Side-chain swaps in a minibinder against a DUF86 domain-containing protein

The target was a DUF86 domain-containing protein from Desulfobacterales.

Target sequence: MQKELDELNKATDVLTYSYTKCAKIGVSADLSEEELESFEALTGRFARLSDIIIQKVFRYFDVLDLENSGTVRDRINRAEKKGIIESAEDFIHIRLLRNEIAHEYKSDTIYSIFESVLELTPPLLNSVEKIISYSERYLK

Starting binder sequence: GMSFRELRRRLRRVGLYRAYHRLFARAYNVGSVTEEKVYRAMRAASPGLDVSEEELREIVAAIYAQHAAFVRARRRLRRLS

All structures and outcomes here were computed, with each verdict resting on a modelled interface's score rather than on an experiment.

Mutant 1. Glutamate in place of the binder's Arg5, alanine in place of Arg22 and phenylalanine in place of Arg74 scored below the starting design. Arg5 had formed salt bridges with target Glu89 and Asp90, Arg22 had grazed Ala23 and Lys24, and Arg74 had bonded to Asn9 and Asp13. The mutant could not be placed reliably. Glutamate facing acidic residues may have been repelled, but no swap was isolated.

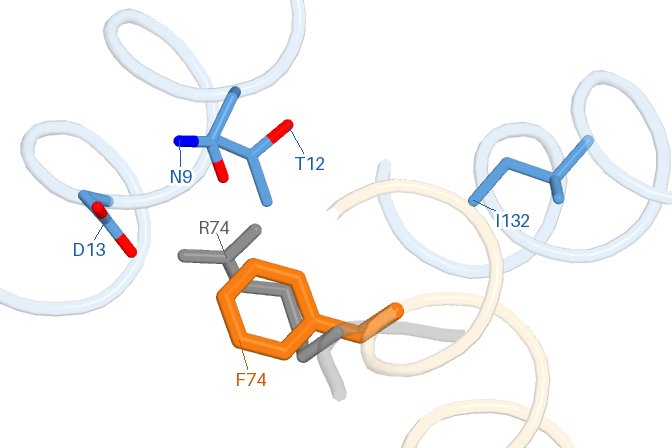
Phenylalanine (new, orange) in place of Arg74 (old, gray), overlaid on the earlier pose near target Asn9, Thr12 and Asp13 (blue). Each close-up shows one of several predicted models, with close polar atoms joined by dashes; the discussion ignores those that don't recur across predictions.

Mutant 2. With isoleucine in place of Tyr17, phenylalanine in place of His21 and threonine in place of Asn29, all in the binder's second helix, predicted binding was greatly improved. His21 had hydrogen-bonded to target Tyr19 and touched Pro122, whereas Phe21 lay against Tyr19, Leu118 and Glu119. Ile17 lost tyrosine's faint contacts, and Thr29 remained peripheral. A nonpolar ring plausibly suited Tyr19 and Leu118, though credit could not be divided. All three swaps were carried forward.

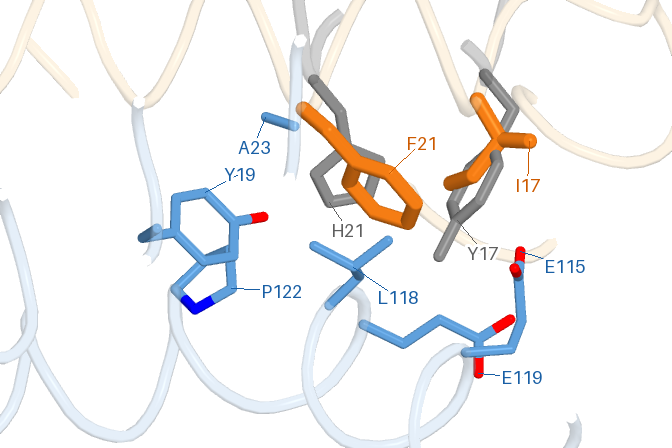
Phenylalanine in place of His21 and isoleucine in place of Tyr17, with target Tyr19, Leu118 and Glu119.

Mutant 3. Arginine in place of the binder's Phe21 was far inferior by the score to the best design so far, mutant 2. The ring's packing against target Tyr19, Leu118 and Glu119 gave way to an uncertain pose. Despite the nearby glutamate, this site seemed to favor a nonpolar ring over a flexible, charged chain.

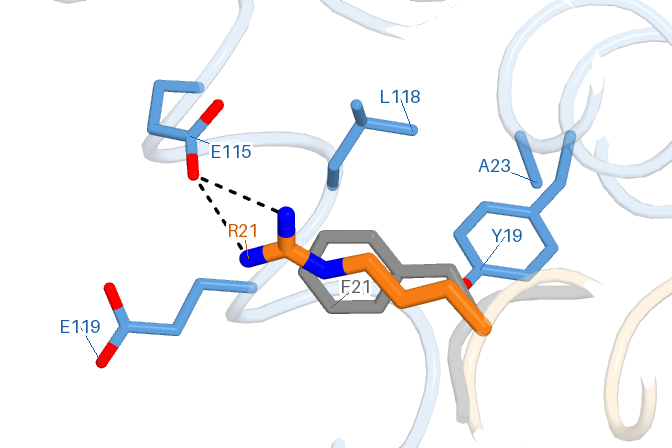
Arginine in place of Phe21, with target Tyr19, Leu118 and Glu119.

Mutant 4. Glutamine in place of Arg74, in the binder's fourth helix, reduced predicted binding relative to mutant 2. In that design Arg74 only brushed target Glu129, and glutamine made no lasting contact. Losing a positive charge near an acidic residue may have mattered, but the contact evidence was thin.

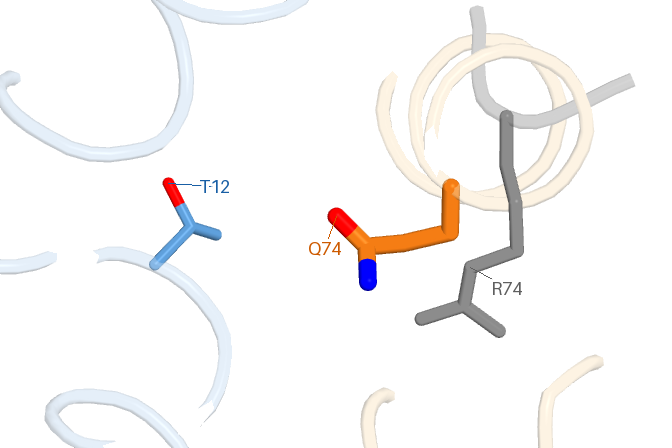
Glutamine in place of Arg74 near target Thr12, with the old binder overlaid on the new pose.

Mutant 5. Alanine in place of the binder's Phe4, aspartate in place of Ala25 and methionine in place of Phe70 scored far below mutant 2. Phe4, in the first helix, had covered target Glu86, Pro122, Pro123 and Asn126. Ala25 had sat against Tyr19 and Thr20, and Phe70 against Glu129. No dependable pose emerged, and either the lost rings or the charge at close quarters could have been responsible.

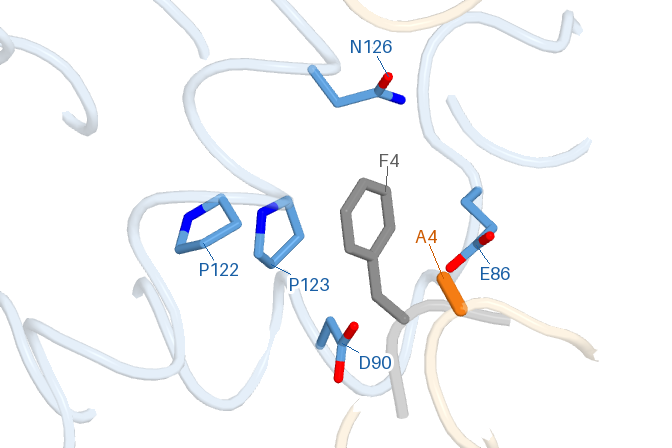
Alanine in place of Phe4, overlaid on the earlier pose near target Glu86, Pro122, Pro123 and Asn126.

Mutant 6. Arginine in place of Phe24, in the binder's second helix, sharply reduced predicted binding compared with mutant 2. Phe24 had rested on target Tyr19, Pro122 and Leu125, and with arginine the model found no convincing arrangement. That largely hydrophobic patch probably offered little to compensate for burying a charge.

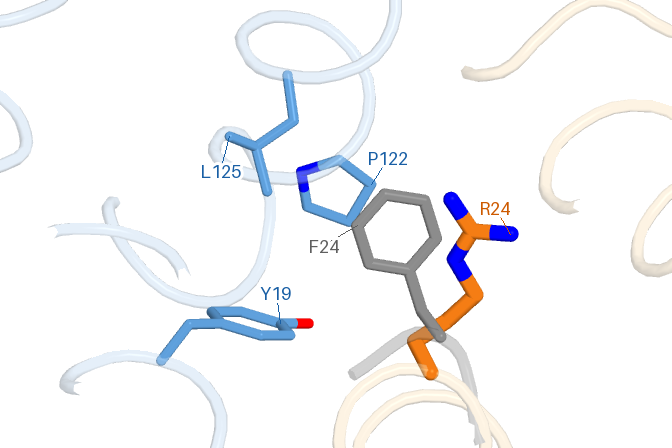
Arginine in place of Phe24, with target Tyr19, Pro122 and Leu125.

Mutant 7. Alanine in place of both Gln66 and Leu77, in the binder's fourth helix, was much inferior to mutant 2 by the score. Position 66 had no consistent target contact in either form. Ala77 still reached target Ile132, as leucine had, while binder Phe4 lost touch with Pro122. A smaller side chain may have covered Ile132 less well, but the contacts did not clearly explain so large a drop.

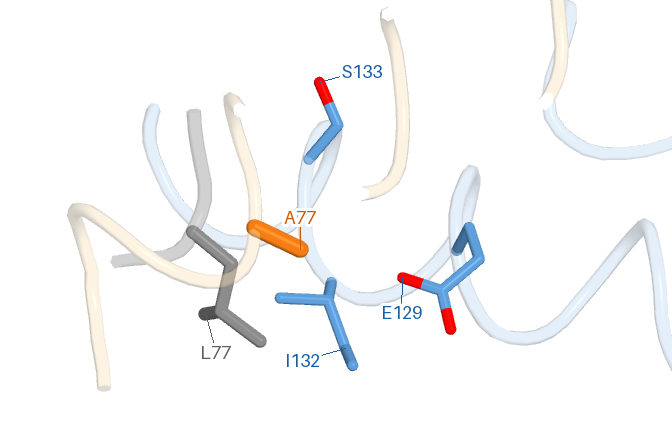
Alanine in place of Leu77, with target Glu129, Ile132 and Ser133.

Mutant 8. Arginine in place of the binder's Phe24, glutamate in place of Ala25 and methionine in place of Leu80 together scored far below mutant 2. Phe24 and Ala25 had shared target Tyr19, and Leu80 had leaned on Glu136. The new pose was unreliable. Arg24 alone had already caused a large drop, so little could be learned about the other swaps.

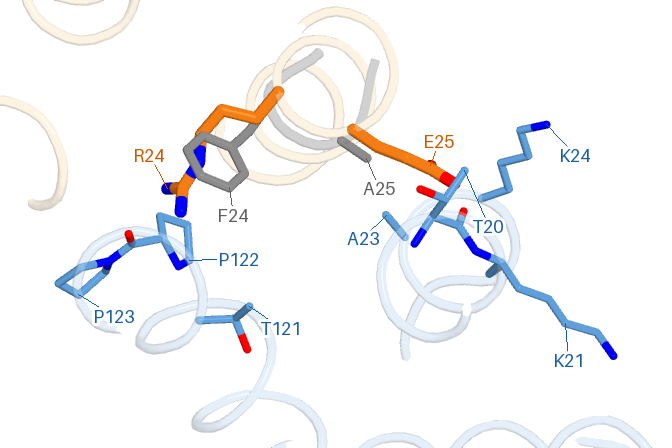
Arginine in place of Phe24 and glutamate in place of Ala25, overlaid on the earlier pose near target Thr20, Lys24 and Pro122.

Mutant 9. With phenylalanine in place of the binder's Ala25, predicted binding was greatly reduced from that of mutant 2. Alanine's methyl group had nestled against target Tyr19 and Thr20, whereas the ring left the binder without a trustworthy placement. The helices probably approached too closely here for anything bulky, which would also fit the aspartate and glutamate mutants.

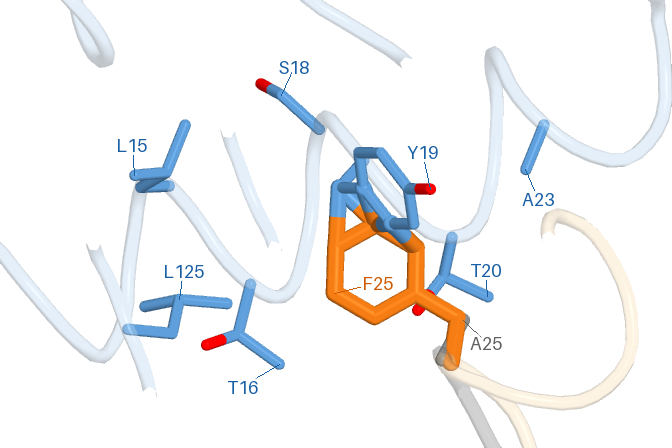
Phenylalanine in place of Ala25, with target Thr16, Tyr19 and Thr20.

Mutant 10. Glutamine in place of the binder's Arg12 and valine in place of Leu80 proved far inferior to mutant 2 by the score. Arg12 had formed a salt bridge with target Glu119, and Leu80 had contacted Glu136. The mutant's position was poorly defined. Glutamine cannot form that ion pair, and valine is shorter than leucine and less suited to helices, so either might have contributed.

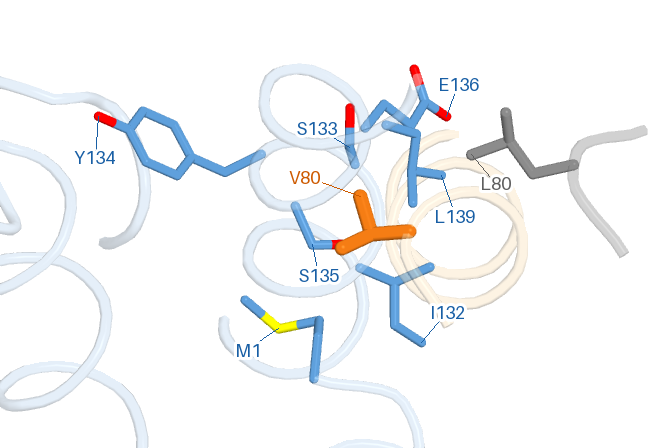
Valine in place of Leu80, overlaid on the earlier pose near target Ile132, Ser133 and Glu136.

Mutant 11. Tyrosine in place of the binder's Thr29 scored below mutant 2. Threonine had only skimmed target Thr16 and Thr20, while tyrosine pressed against both and against Tyr17. Meanwhile, binder Arg22 lost contact with Ala23, and Tyr28 with Thr12. The larger ring may have nudged the second helix out of its preferred seat.

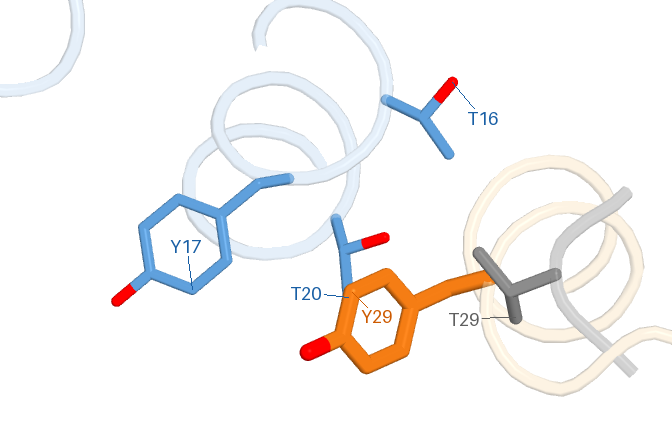
Tyrosine in place of Thr29, with target Thr16, Tyr17 and Thr20.

Mutant 12. Leucine in place of both Arg18 and Phe24 in the binder strongly reduced predicted binding against mutant 2. Arg18's hydrogen bond to the backbone of target Val27 disappeared. Leu24 kept Pro122 but lost Tyr19 and Leu125, and the binder shifted. Nonpolar character alone may not have sufficed at position 24, although the missing arginine could also explain the result.

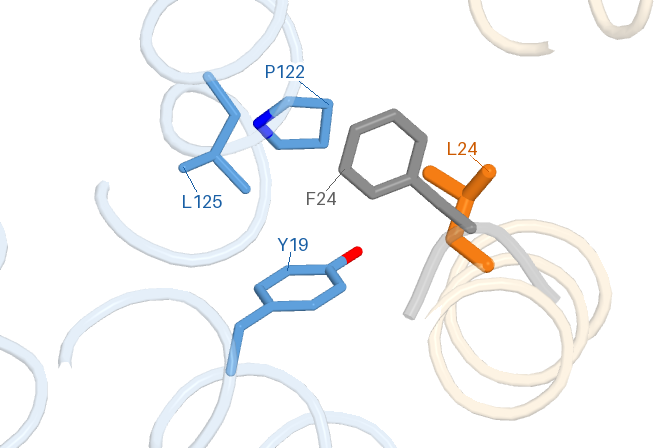
Leucine in place of Phe24, with target Tyr19, Pro122 and Leu125.

Mutant 13. Tryptophan in place of the binder's Phe21 was inferior to mutant 2 by the score. It retained target Leu118 and Glu119 but traded Tyr19 for Glu115. The pose survived, unlike with arginine, suggesting that this site tolerated another aromatic but fitted the smaller ring better.

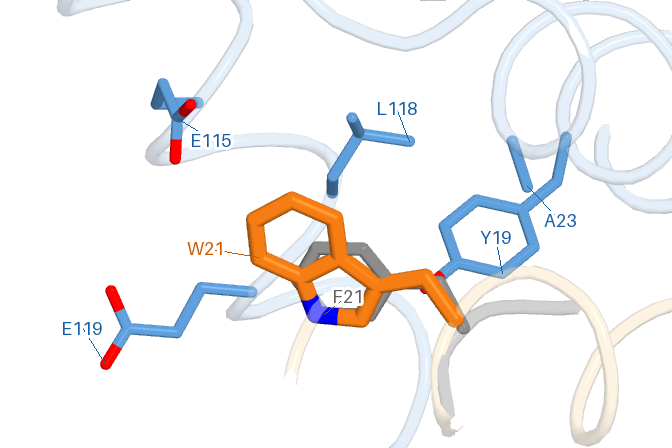
Tryptophan in place of Phe21, with target Tyr19, Glu115, Leu118 and Glu119.

Mutant 14. Glutamine in place of the binder's Lys37 and leucine in place of Ala73 scored far above mutant 2. Position 37, in the third helix, stayed clear of the target. Ala73, in the fourth, had touched target Glu129, and leucine extended to Lys130 too, while binder Leu77 also gained contact with Glu129. Packing along the carbon stems of these charged residues was a plausible cause, though not isolated. Both swaps were kept, making this the best design so far.

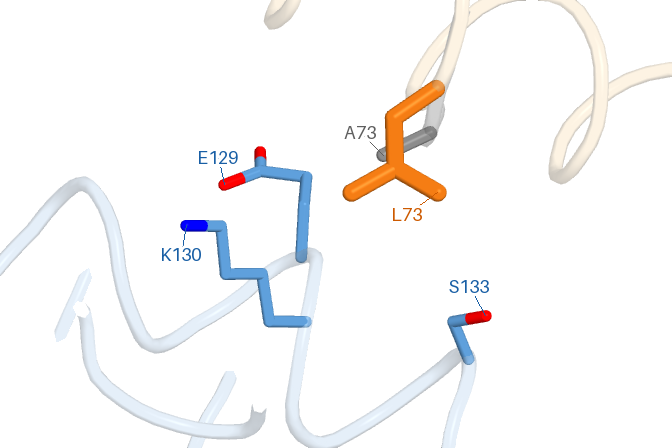
Leucine in place of Ala73, with target Glu129, Lys130 and Ser133.

Mutant 15. Alanine in place of Arg40, in the binder's third helix, improved predicted binding over mutant 14. Neither side chain made sustained contact with the target, so the interface did not explain the gain. Alanine may have acted indirectly through the binder's fold or charge. The swap was carried forward.

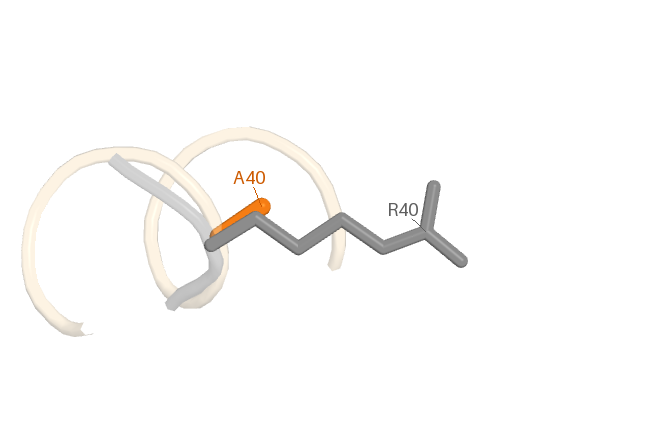
Alanine in place of Arg40, with no target residue near enough to draw.

Mutant 16. Tyrosine in place of the binder's Arg76 scored far below the best design so far, mutant 15. Arginine had hydrogen-bonded to target Ser133, while tyrosine found no stable partner. Binder Leu77 also lost Ser133, and Arg12 lost its salt bridge with Glu115. A rigid ring apparently could not reproduce arginine's flexible, polar reach.

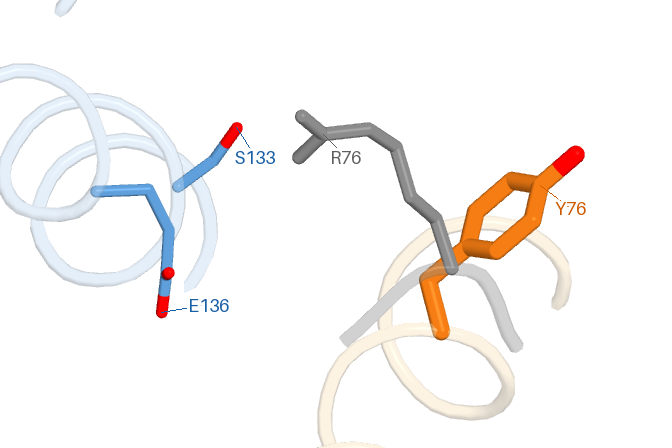
Tyrosine in place of Arg76, with target Ser133 and Glu136.

The best design overall was mutant 15, which carried Ile17, Phe21, Thr29, Gln37, Ala40 and Leu73. It scored far above the start and had a confidently predicted interface.

Final binder sequence: GMSFRELRRRLRRVGLIRAYFRLFARAYTVGSVTEEQVYAAMRAASPGLDVSEEELREIVAAIYAQHAAFVRLRRRLRRLS

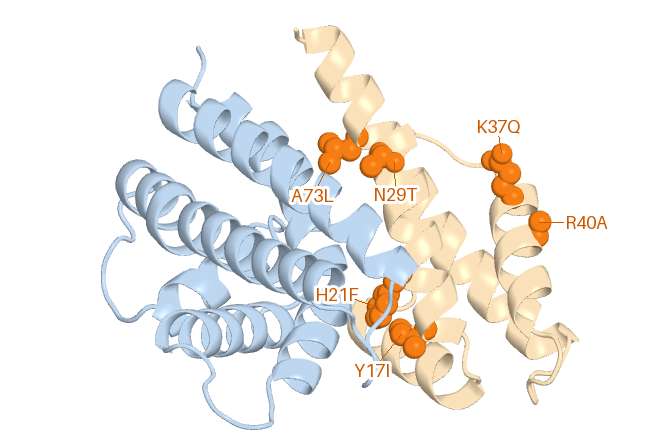
The final complex, with the target pale blue, the binder pale orange and side chains that differ from the start as orange spheres.

Against this target, the predictions favored a second helix with phenylalanine at binder positions 21 and 24, covering target Leu118, Glu119, Pro122 and Leu125, and a small alanine at 25 against Tyr19 and Thr20. Arginine at 74 and 76 was preferred to the alternatives tried, finally pairing with target Glu129 and Ser133.

Other features had support only from combined swaps or modelled contacts. These were binder Phe4 over target Pro122 and Pro123; Tyr28, Phe70, Leu73 and Leu77 around target Glu129; and arginines at 5, 8, 12 and 18 facing target Glu89, Asp90, Glu119 and Glu115. The predictions argued against arginine at binder positions 21 or 24, bulky rings at 25 or 29, tryptophan at 21, glutamine at 74 and tyrosine at 76.